# Side-chain swaps in an antibody Fv against an Asp23/Gls24 family protein

The target is an Asp23/Gls24 family envelope stress response protein from Bacillota, or possibly one domain of it. The site spans two helical segments and adjoining loops, mixing nonpolar and charged side chains.

Target sequence: MIIKKTTALGDIAVNESVIAKAIIKSALEAGDRIFPATEKGKIIGTYKKIGTGDLSGHFEFEETGNKYKIVFYTVIIFGSSIKSVTETVLDELQNKMQTMFPEYGGELILKIVGVKSKNVAERNIEVKREYEPAG

Starting Fv: VH: EVQLVESGGGLVQPGGSLRLSCAASGFTLEEYFIHWVRQAPGKGLEWVASILPDLDLKSYADSVKGRFTISADTSKNTAYLQMNSLRAEDTAVYYCAREHDRKKGGSGALDYWGQGTLVTVSS VL: DIQMTQSPSSLSASVGDRVTITCRASQSIYNFLAWYQQKPGKAPKLLIYSASTLQSGVPSRFSGSRSGTDFTLTISSLQPEDFATYYCQQSLGSLGRFTFGQGTKVEIK

Predicted complex (target, then binder):
């Protein structure tokens, strides 16, 4: 499905799969330490193997004015530095979004819904990144 | 050294088709926006289309939407512009250009250009 | 669409002259503006990006400035190799939707 929005800066047509691909490619920078998940903590696969269709319905993208919001859900491997993993992913995602939409501010919310060792232990950790338009 | 080389231009009748190629070297094409910009004889520069191959993200000027298709083959480090239903007003030199990487302080400027390939649409 | 209005359309100048070219955006584009030089039969060459930052290898006689939506390219002392056409370009547009000014031809007097 194509998501189309009219903004003060003109018409923008963004396919949901473009945002899903940005998430997948950004998360790959953290290697095998992070997994795509549903909101309820079910691991969907690995970022290395899933496609954009597998992530459909498991992230949120909203645009209001000149700001976008992305929310996505992850499970992180036990023993990983949450700070290191989330900074790696969010830095790359912010860079990709600013490349596409330099005139927009952004809000990126990475939700850690579990920690994995042999099994997934439930968690409820939110890591939020906000920034102004590039410029 | 960064280079972009266009090919595929030529003479074509109205309603015809051409495919332009933009072969990149010295950088990984997948990571950059690649643009096509055209210049009609004696006229200024006109943006035509762009692609970010990393995300398969494409955009087109209104004047070519529905007729032109931009694509990339990352294994060949090459971008393409498929031009269908060509009209006389599409006659121009077509340049491909690389958008400067925003991670390196870029601002969307086009830092490297090819030499251009001429497309002439005439009866 | 963001329109870029460039002036003058042409000018005549002598070697050593100070040359000023102006570009106005139809809305705020912050510092997302680039300047290009194009010689006959050649591709454009990037001179300035982010309104005022000189591209590597460009002589220091070129400079750019911004006042609101008005942008200026200045050549402090014109050289023989500077006779060319100059274009401004907004680089703010989402998804790479750029627009160019109409161009300014700088000719030898």
């Amino acid at each position: 499905m194509i998501i189309k929005k009219t903004t003060a800066l003109g018409d923008i047509a963004v396919n949901e799969s473009v945002i899903a691909k940005a998430i997948i490619k950004s998360a790959l920078e953290a290697g095998d330490r992070i997994f795509p998940a549903t909101e309820k903590g079910k691991i969907i696969g690995t970022y290395k193997k899933i496609g954009t269709g597998d992530l459909s319905g498991h992230f949120e993208f909203e645009e209001t004015g000149n700001k976008y919001k992305i929310v996505f859900y992850t499970v992180i491997i036990f023993g990983s530095s949450i700070k290191s993993v989330t900074e790696t992913v969010l830095d790359e995602l912010q860079n990709k979004m600013q490349t596409m939409f330099p005139e927009y501010g952004g809000e990126l919310i990475l939700k850690i819904v579990g920690v994995k060792s042999k099994n997934v232990a439930e968690r409820n950790i939110e890591v939020k990144r906000e920034y102004e338009p590039a410029g | 050294e960064v280079q972009l080389v266009e090919s595929g231009g030529g003479l074509v009748q109205p309603g015809g088709s051409l495919r332009l190629s933009c072969a990149a070297s010295g950088f990984t094409l997948e990571e950059y926006f690649i643009h096509w910009v055209r210049q009609a004889p004696g006229k200024g520069l006109e943006w035509v289309a762009s692609i970010l191959p990393d995300l398969d993200l494409k955009s087109y000027a209104d004047s070519v939407k529905g007729r032109f298709t931009i694509s990339a083959d990352t294994s060949k480090n090459t971008a393409y512009l498929q031009m269908n239903s060509l009209r006389a007003e599409d006659t121009a030199v077509y340049y491909c250009a690389r958008e400067h990487d925003r991670k390196k302080g870029g601002s969307g400027a086009l830092d490297y250009w090819g030499q251009g390939t001429l497309v002439t649409v005439s009866s | 669409d963001i329109q870029m209005t460039q002036s003058p359309s042409s000018l005549s100048a002598s070697v050593g002259d100070r040359v000023t070219i102006t570009c106005r955006a139809s809305q705020s584009i912050y510092n997302f503006l680039a300047w290009y030089q194009q010689k006959p039969g050649k591709a454009p060459k990037l001179l300035i990006y982010s309104a005022s930052t000189l591209q590597s290898g460009v002589p220091s006689r070129f400079s750019g400035s911004r006042s609101g939506t008005d942008f200026t390219l200045t050549i402090s002392s014109l050289q023989p190799e500077d006779f060319a056409t100059y274009y401004c370009q907004q680089s703010l547009g989402s998804l790479g939707r750029f627009t160019f000014g109409q161009g300014t031809k700088v000719e030898i007097k």

All structures and outcomes here are computed, with binding changes taken from a model's assessment of each predicted interface rather than from experiment. Heavy- and light-chain residues carry the prefixes H: and L:, target residues have none, and numbering is sequential along each chain. Each step is compared with the parent, the best design up to that point.

## 1. CDR-H2

With H:L52->M, predicted binding is weaker. The leucine only grazes T99, and the variant cannot be placed reliably. So slight a contact does not explain the loss, although a branched side chain may help support the loop.

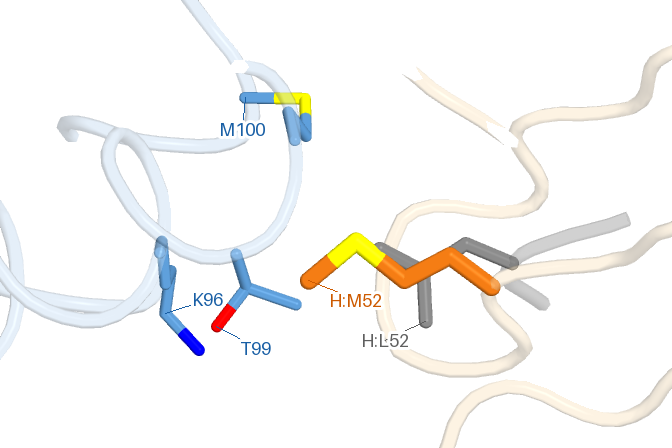
H:L52->M near K96, T99 and M100, with the old side chain gray, the new one orange and target residues blue. Here and below, any dashes link polar atoms that lie close in one sampled model; the discussion ignores those that don't recur across predictions.

## 2. CDR-L3

L:S94->G lowers predicted affinity. The serine rests against F101 and hydrogen-bonds to E103. Glycine lacks the hydroxyl and adds backbone freedom, either of which could explain why no dependable pose emerges.

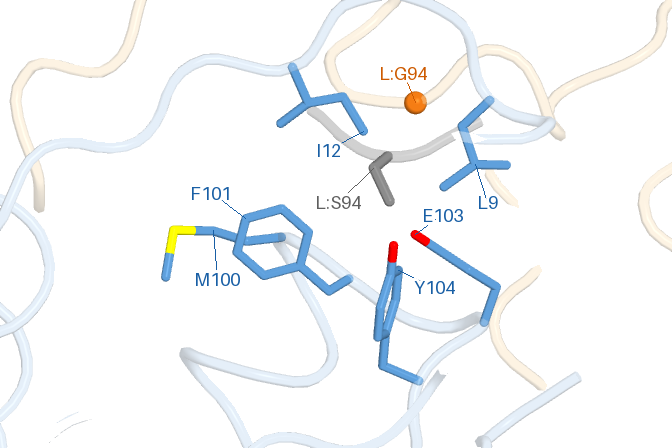
L:S94->G near I12, F101 and E103.

## 3. CDR-H1, CDR-H3 and CDR-L3

The set H:E30->D/H:S107->N/L:S91->Y/L:L92->I is computed to be unfavorable, and its pose is uncertain. In the parent, H:E30 forms a salt bridge with K25, L:L92 lies against E103, and neither serine has a steady contact. The shorter aspartate might reach K25 less easily, but no swap is isolated.

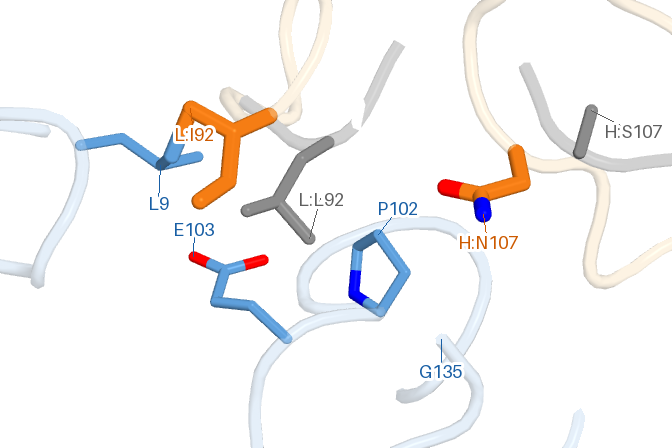
L:L92->I and H:S107->N near L9, P102 and E103.

## 4. CDR-H2 and CDR-L1

The modelled interface deteriorates with H:D54->G/H:L55->P/L:F32->H. H:D54 pairs with K25 and K96, H:L55 covers K21, A22 and M100, and L:F32 meets P102, A134 and G135. The variant has no reliable placement, plausibly because it gives up both a complementary charge and nonpolar surface.

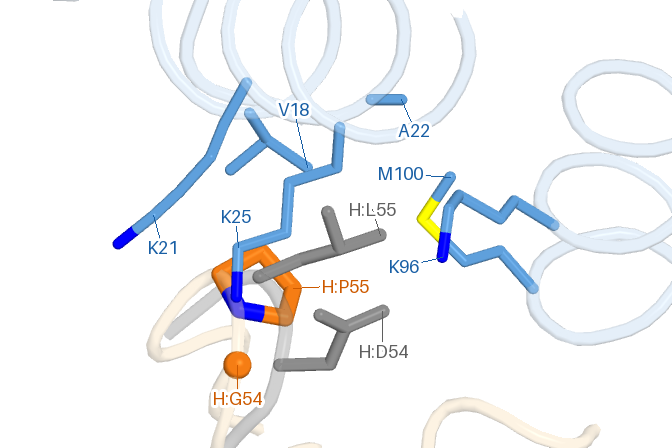
H:L55->P and H:D54->G overlaid on the parent's pose near K21, K25, K96 and M100.

## 5. CDR-H3 and CDR-L3

For H:D101->T/H:R102->G/L:L92->Y, predicted affinity is lower and the docking is unresolved. H:D101 has no steady partner, and L:L92 touches E103. H:R102 hydrogen-bonds to the T99 backbone and lies along T99 and P102, so losing its side chain is a possible cause.

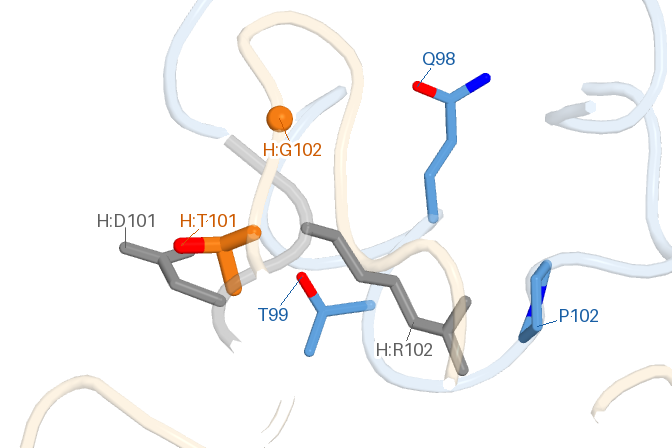
H:R102->G and H:D101->T near Q98, T99 and P102.

## 6. CDR-H1, CDR-H2 and CDR-L3

H:E30->Y/H:D54->G/L:L92->F/L:L95->Q weakens predicted binding, leaving no trustworthy pose. The swaps remove the acids facing K25 and alter the leucine beside E103. They also put a polar amide at L:95, where leucine nestles against I12 and F101 and shares a backbone hydrogen bond with M100. Any of these could contribute.

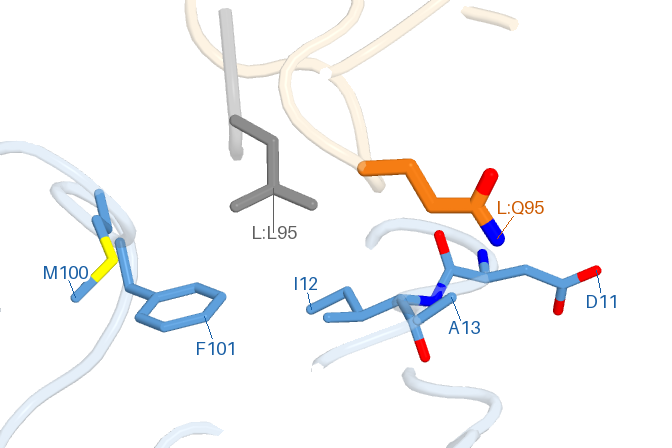
L:L95->Q overlaid on the parent's pose near I12, M100 and F101.

## 7. CDR-H2, CDR-L1 and CDR-L3

H:L55->G/L:F32->L/L:G93->W is computed to be unfavorable. Glycine removes the side chain covering K21, A22 and M100, leucine replaces the ring beside P102, and tryptophan adds bulk at a position without steady contacts. With no credible pose, lost packing and crowding cannot be told apart.

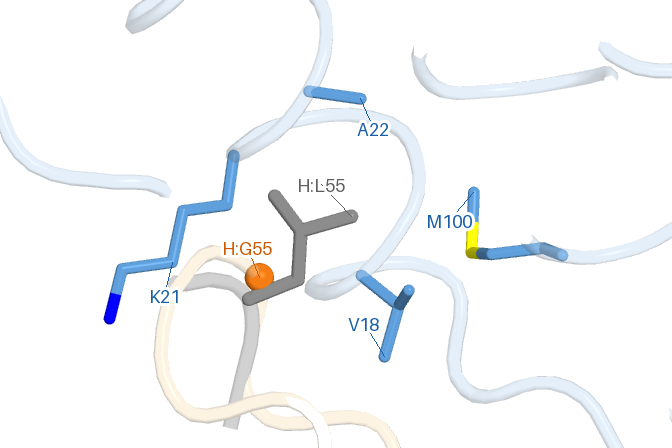
H:L55->G overlaid on the parent's pose near K21, A22 and M100.

## 8. CDR-L1 and CDR-L3

Predicted binding is weaker with L:F32->Y/L:S94->D/L:L95->T, and the model settles on no clear arrangement. The ring facing P102 acquires a hydroxyl. Aspartate may repel E103, which the serine hydrogen-bonds, and threonine offers I12 and F101 less nonpolar surface than leucine.

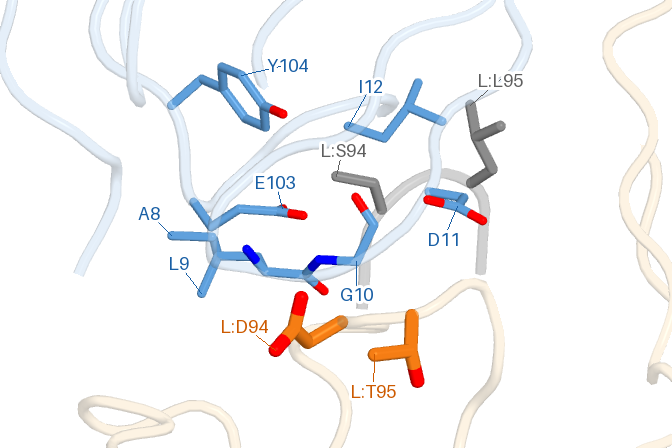
L:S94->D and L:L95->T overlaid on the parent's pose near I12 and E103.

## 9. CDR-L3

With L:L92->Y alone, predicted affinity is higher. Whereas leucine touches E103, tyrosine lies against L9 and hydrogen-bonds to the backbone of A8 and L9, while L:F32 loses G135. A long ring with a polar tip appears to suit this loop, suggesting that the loss in step 5 involves the accompanying swaps. This variant becomes the parent.

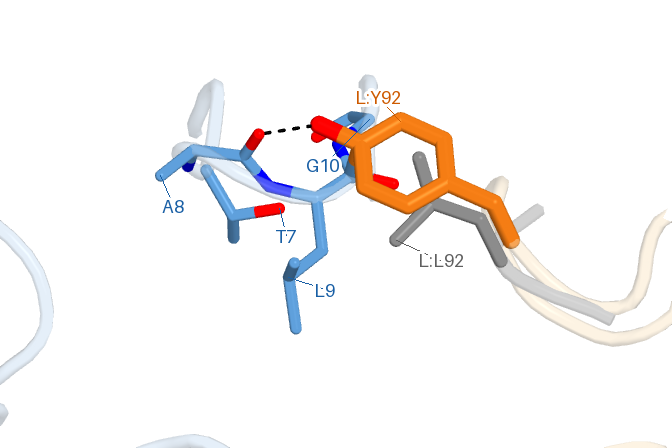
L:L92->Y near A8 and L9, with the old binder overlaid on the new pose.

## 10. CDR-H3

H:G106->P makes predicted binding much weaker, with no reliable pose. The glycine has no steady target contact, so lost contacts offer no explanation. Proline may restrict the loop to a shape that fits poorly in this parent.

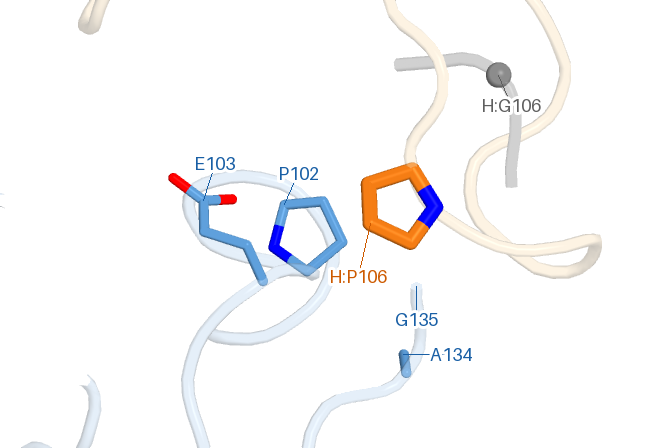
H:G106->P overlaid on the parent's pose near P102, A134 and G135.

## 11. CDR-H3

The modelled interface deteriorates sharply with H:G108->Y. This glycine also lacks a steady partner, and the variant's placement is uncertain. The loop, in its present sequence, may be unable to accommodate a large ring.

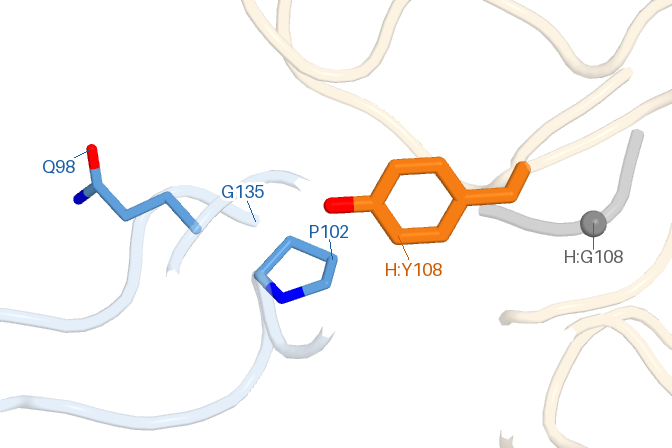
H:G108->Y overlaid on the parent's pose near Q98, P102 and G135.

## 12. CDR-H2, CDR-L1 and CDR-L3

H:L52->M/L:Y30->W/L:Y92->S lowers predicted affinity. Both tyrosines contact L9 in the parent, but neither replacement engages the target steadily, and the L:Y92 hydrogen bonds disappear. In the shifted pose, H:M52 reaches M100 as well as T99, while H:L57 loses M100. New hydrogen bonds from the H:L55 backbone to K21 and from L:S94 to the L9 backbone apparently do not compensate.

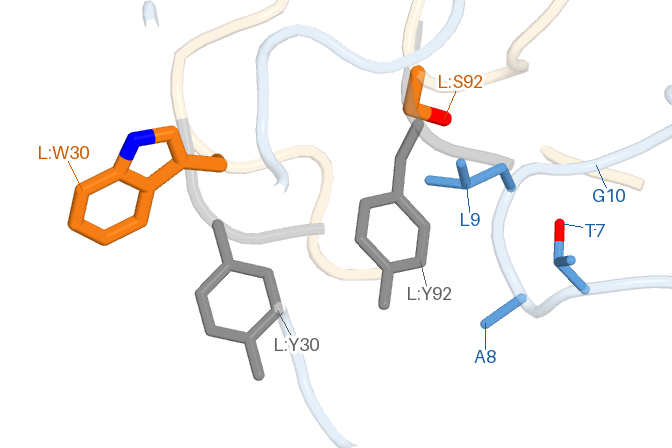
L:Y92->S and L:Y30->W near A8 and L9.

## 13. CDR-H2 and CDR-L3

H:D54->E/L:G93->H/L:S94->T is computed to be unfavorable, and no firm pose results. Glutamate preserves the charge facing K25 and K96. L:G93 and L:S94 merely brush L9 and I12, respectively, so larger residues might crowd this turn, though the contacts do not identify a cause.

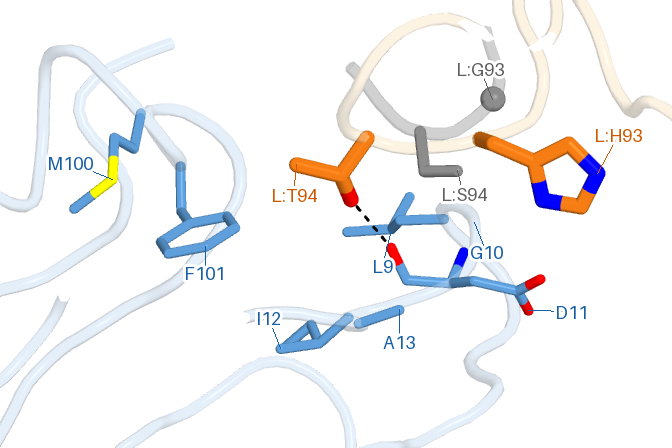
L:S94->T and L:G93->H near L9, I12 and F101.

## 14. CDR-H2 and CDR-H3

The modelled interface improves with H:L57->V/H:D101->T/H:G108->Y. Valine keeps V18 but releases M100, and the other two positions gain steady contacts. H:T101 rests on T99, while H:Y108 hydrogen-bonds to the Q98 backbone and covers P102 and A134. The pose shifts, adding contacts from L:F32 to P102 and G135 and from L:L95 to M100.

Since the same tyrosine is strongly disfavored alone in step 11, its companions probably help it fit. All three swaps are carried forward.

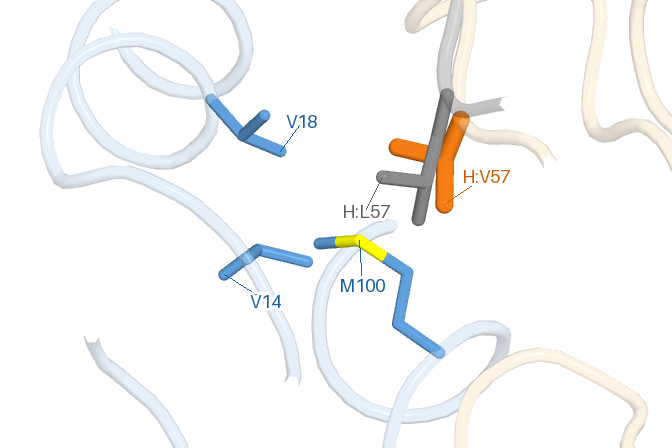
H:L57->V near V14, V18 and M100.

## 15. CDR-H1, CDR-H2 and CDR-H3

Predicted affinity is far lower for H:F33->T/H:D54->Y/H:K103->S, which cannot be docked with confidence. The swaps shrink the side chains touching T99 and N95 and remove the salt bridges to K25 and K96. Although H:D54 sits near the like-charged E92, losing its attraction to the lysines may outweigh any relief.

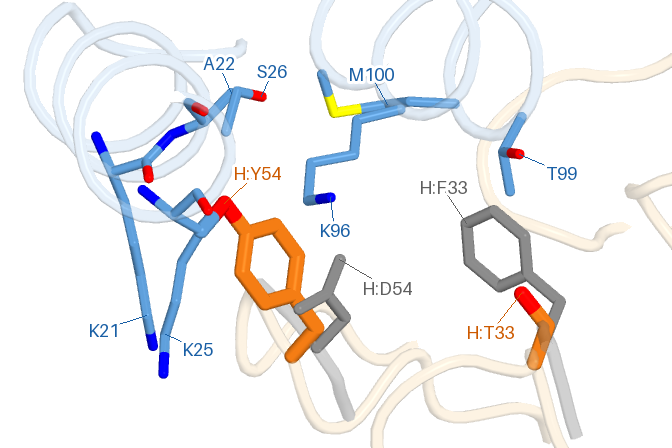
H:D54->Y and H:F33->T near K25, K96, T99 and M100.

## 16. CDR-H2, CDR-H3 and CDR-L1

H:D54->E/H:E99->Q/H:G106->P/L:F32->L strengthens predicted binding. Glutamate retains the K96 salt bridge, gives up the bonds to K25 and is no longer close to E92. At positions previously without steady contacts, H:Q99 grazes T99 and H:P106 skims Q98 and A134. L:L32 meets A134 instead of P102, E103 and G135. Elsewhere, H:F33 gains M100 and L:Y30 gains P133 and G135, while H:L52 loses T99 and H:L55 loses K96.

Reduced repulsion may help, and the altered CDR-H3 may now tolerate the proline disfavored in step 10, but neither effect is isolated. The whole set enters the parent.

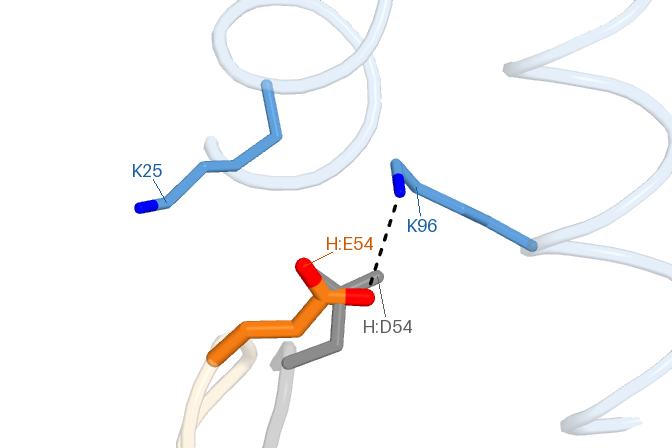
H:D54->E near K25 and K96.

## 17. CDR-H1 and CDR-L3

With H:Y32->A/H:F33->M/L:F98->S, predicted affinity is higher, and the swaps are kept. H:32 and L:98 have no steady target contact before or after, and methionine only brushes T99 where phenylalanine covers T99 and M100. H:L52 gains M100, H:E54 gains K25 and L:L32 gains P102, while the H:E30 salt bridge to K25 and the L:Y92 contact with P102 are lost. Removing aromatic bulk may let neighboring residues settle, but the contacts do not clearly explain the gain.

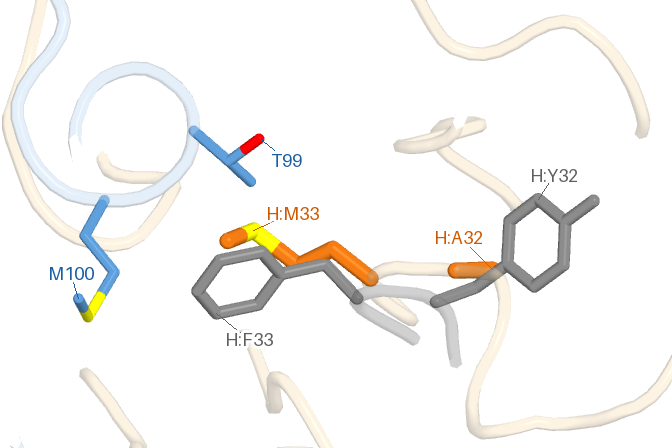
H:F33->M and H:Y32->A near T99 and M100.

## The resulting design and what the predictions favor

The best design combines steps 9, 14, 16 and 17. Its interface is confidently modelled, and its predicted binding is much stronger than that of the starting Fv.

Final Fv: VH: EVQLVESGGGLVQPGGSLRLSCAASGFTLEEAMIHWVRQAPGKGLEWVASILPELDVKSYADSVKGRFTISADTSKNTAYLQMNSLRAEDTAVYYCARQHTRKKGPSYALDYWGQGTLVTVSS VL: DIQMTQSPSSLSASVGDRVTITCRASQSIYNLLAWYQQKPGKAPKLLIYSASTLQSGVPSRFSGSRSGTDFTLTISSLQPEDFATYYCQQSYGSLGRSTFGQGTKVEIK

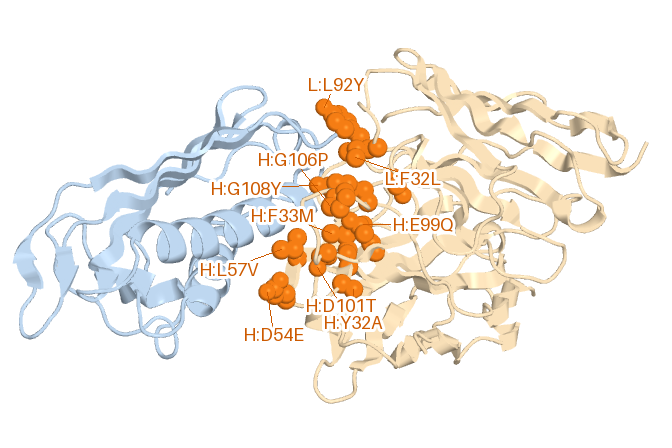
The final complex, with the target pale blue, the binder pale orange and side chains that differ from the start as orange spheres.

The predictions favor aliphatic side chains over the target's nonpolar center: H:L52 on T99 and M100, H:L55 on K21, A22 and M100, H:V57 on V18, and L:L95 on I12, V14, M100 and F101. Beside these, they favor an acid at H:54 to pair with K96 and a small hydroxyl at L:94 to bond with E103.

The final model also uses the target's backbone, with H:Y108 bonding to Q98, L:L95 to M100 and framework H:K65 to D11. H:T101 holds N95 through its own backbone and rests on T99. H:Y108, L:Y30 and L:L32 together cover P102 and the C-terminal residues. Tyrosine at L:92 is the only swap shown to help alone, although it ends up against E103 rather than L9.

Changes to avoid include removing the H:54 charge, replacing H:L52, H:L55 or L:L95, and altering L:G93 or L:S94, though most of this evidence comes from combined swaps. Proline at H:106 and tyrosine at H:108 are strongly disfavored as lone swaps and are favored only alongside other changes that include CDR-H3.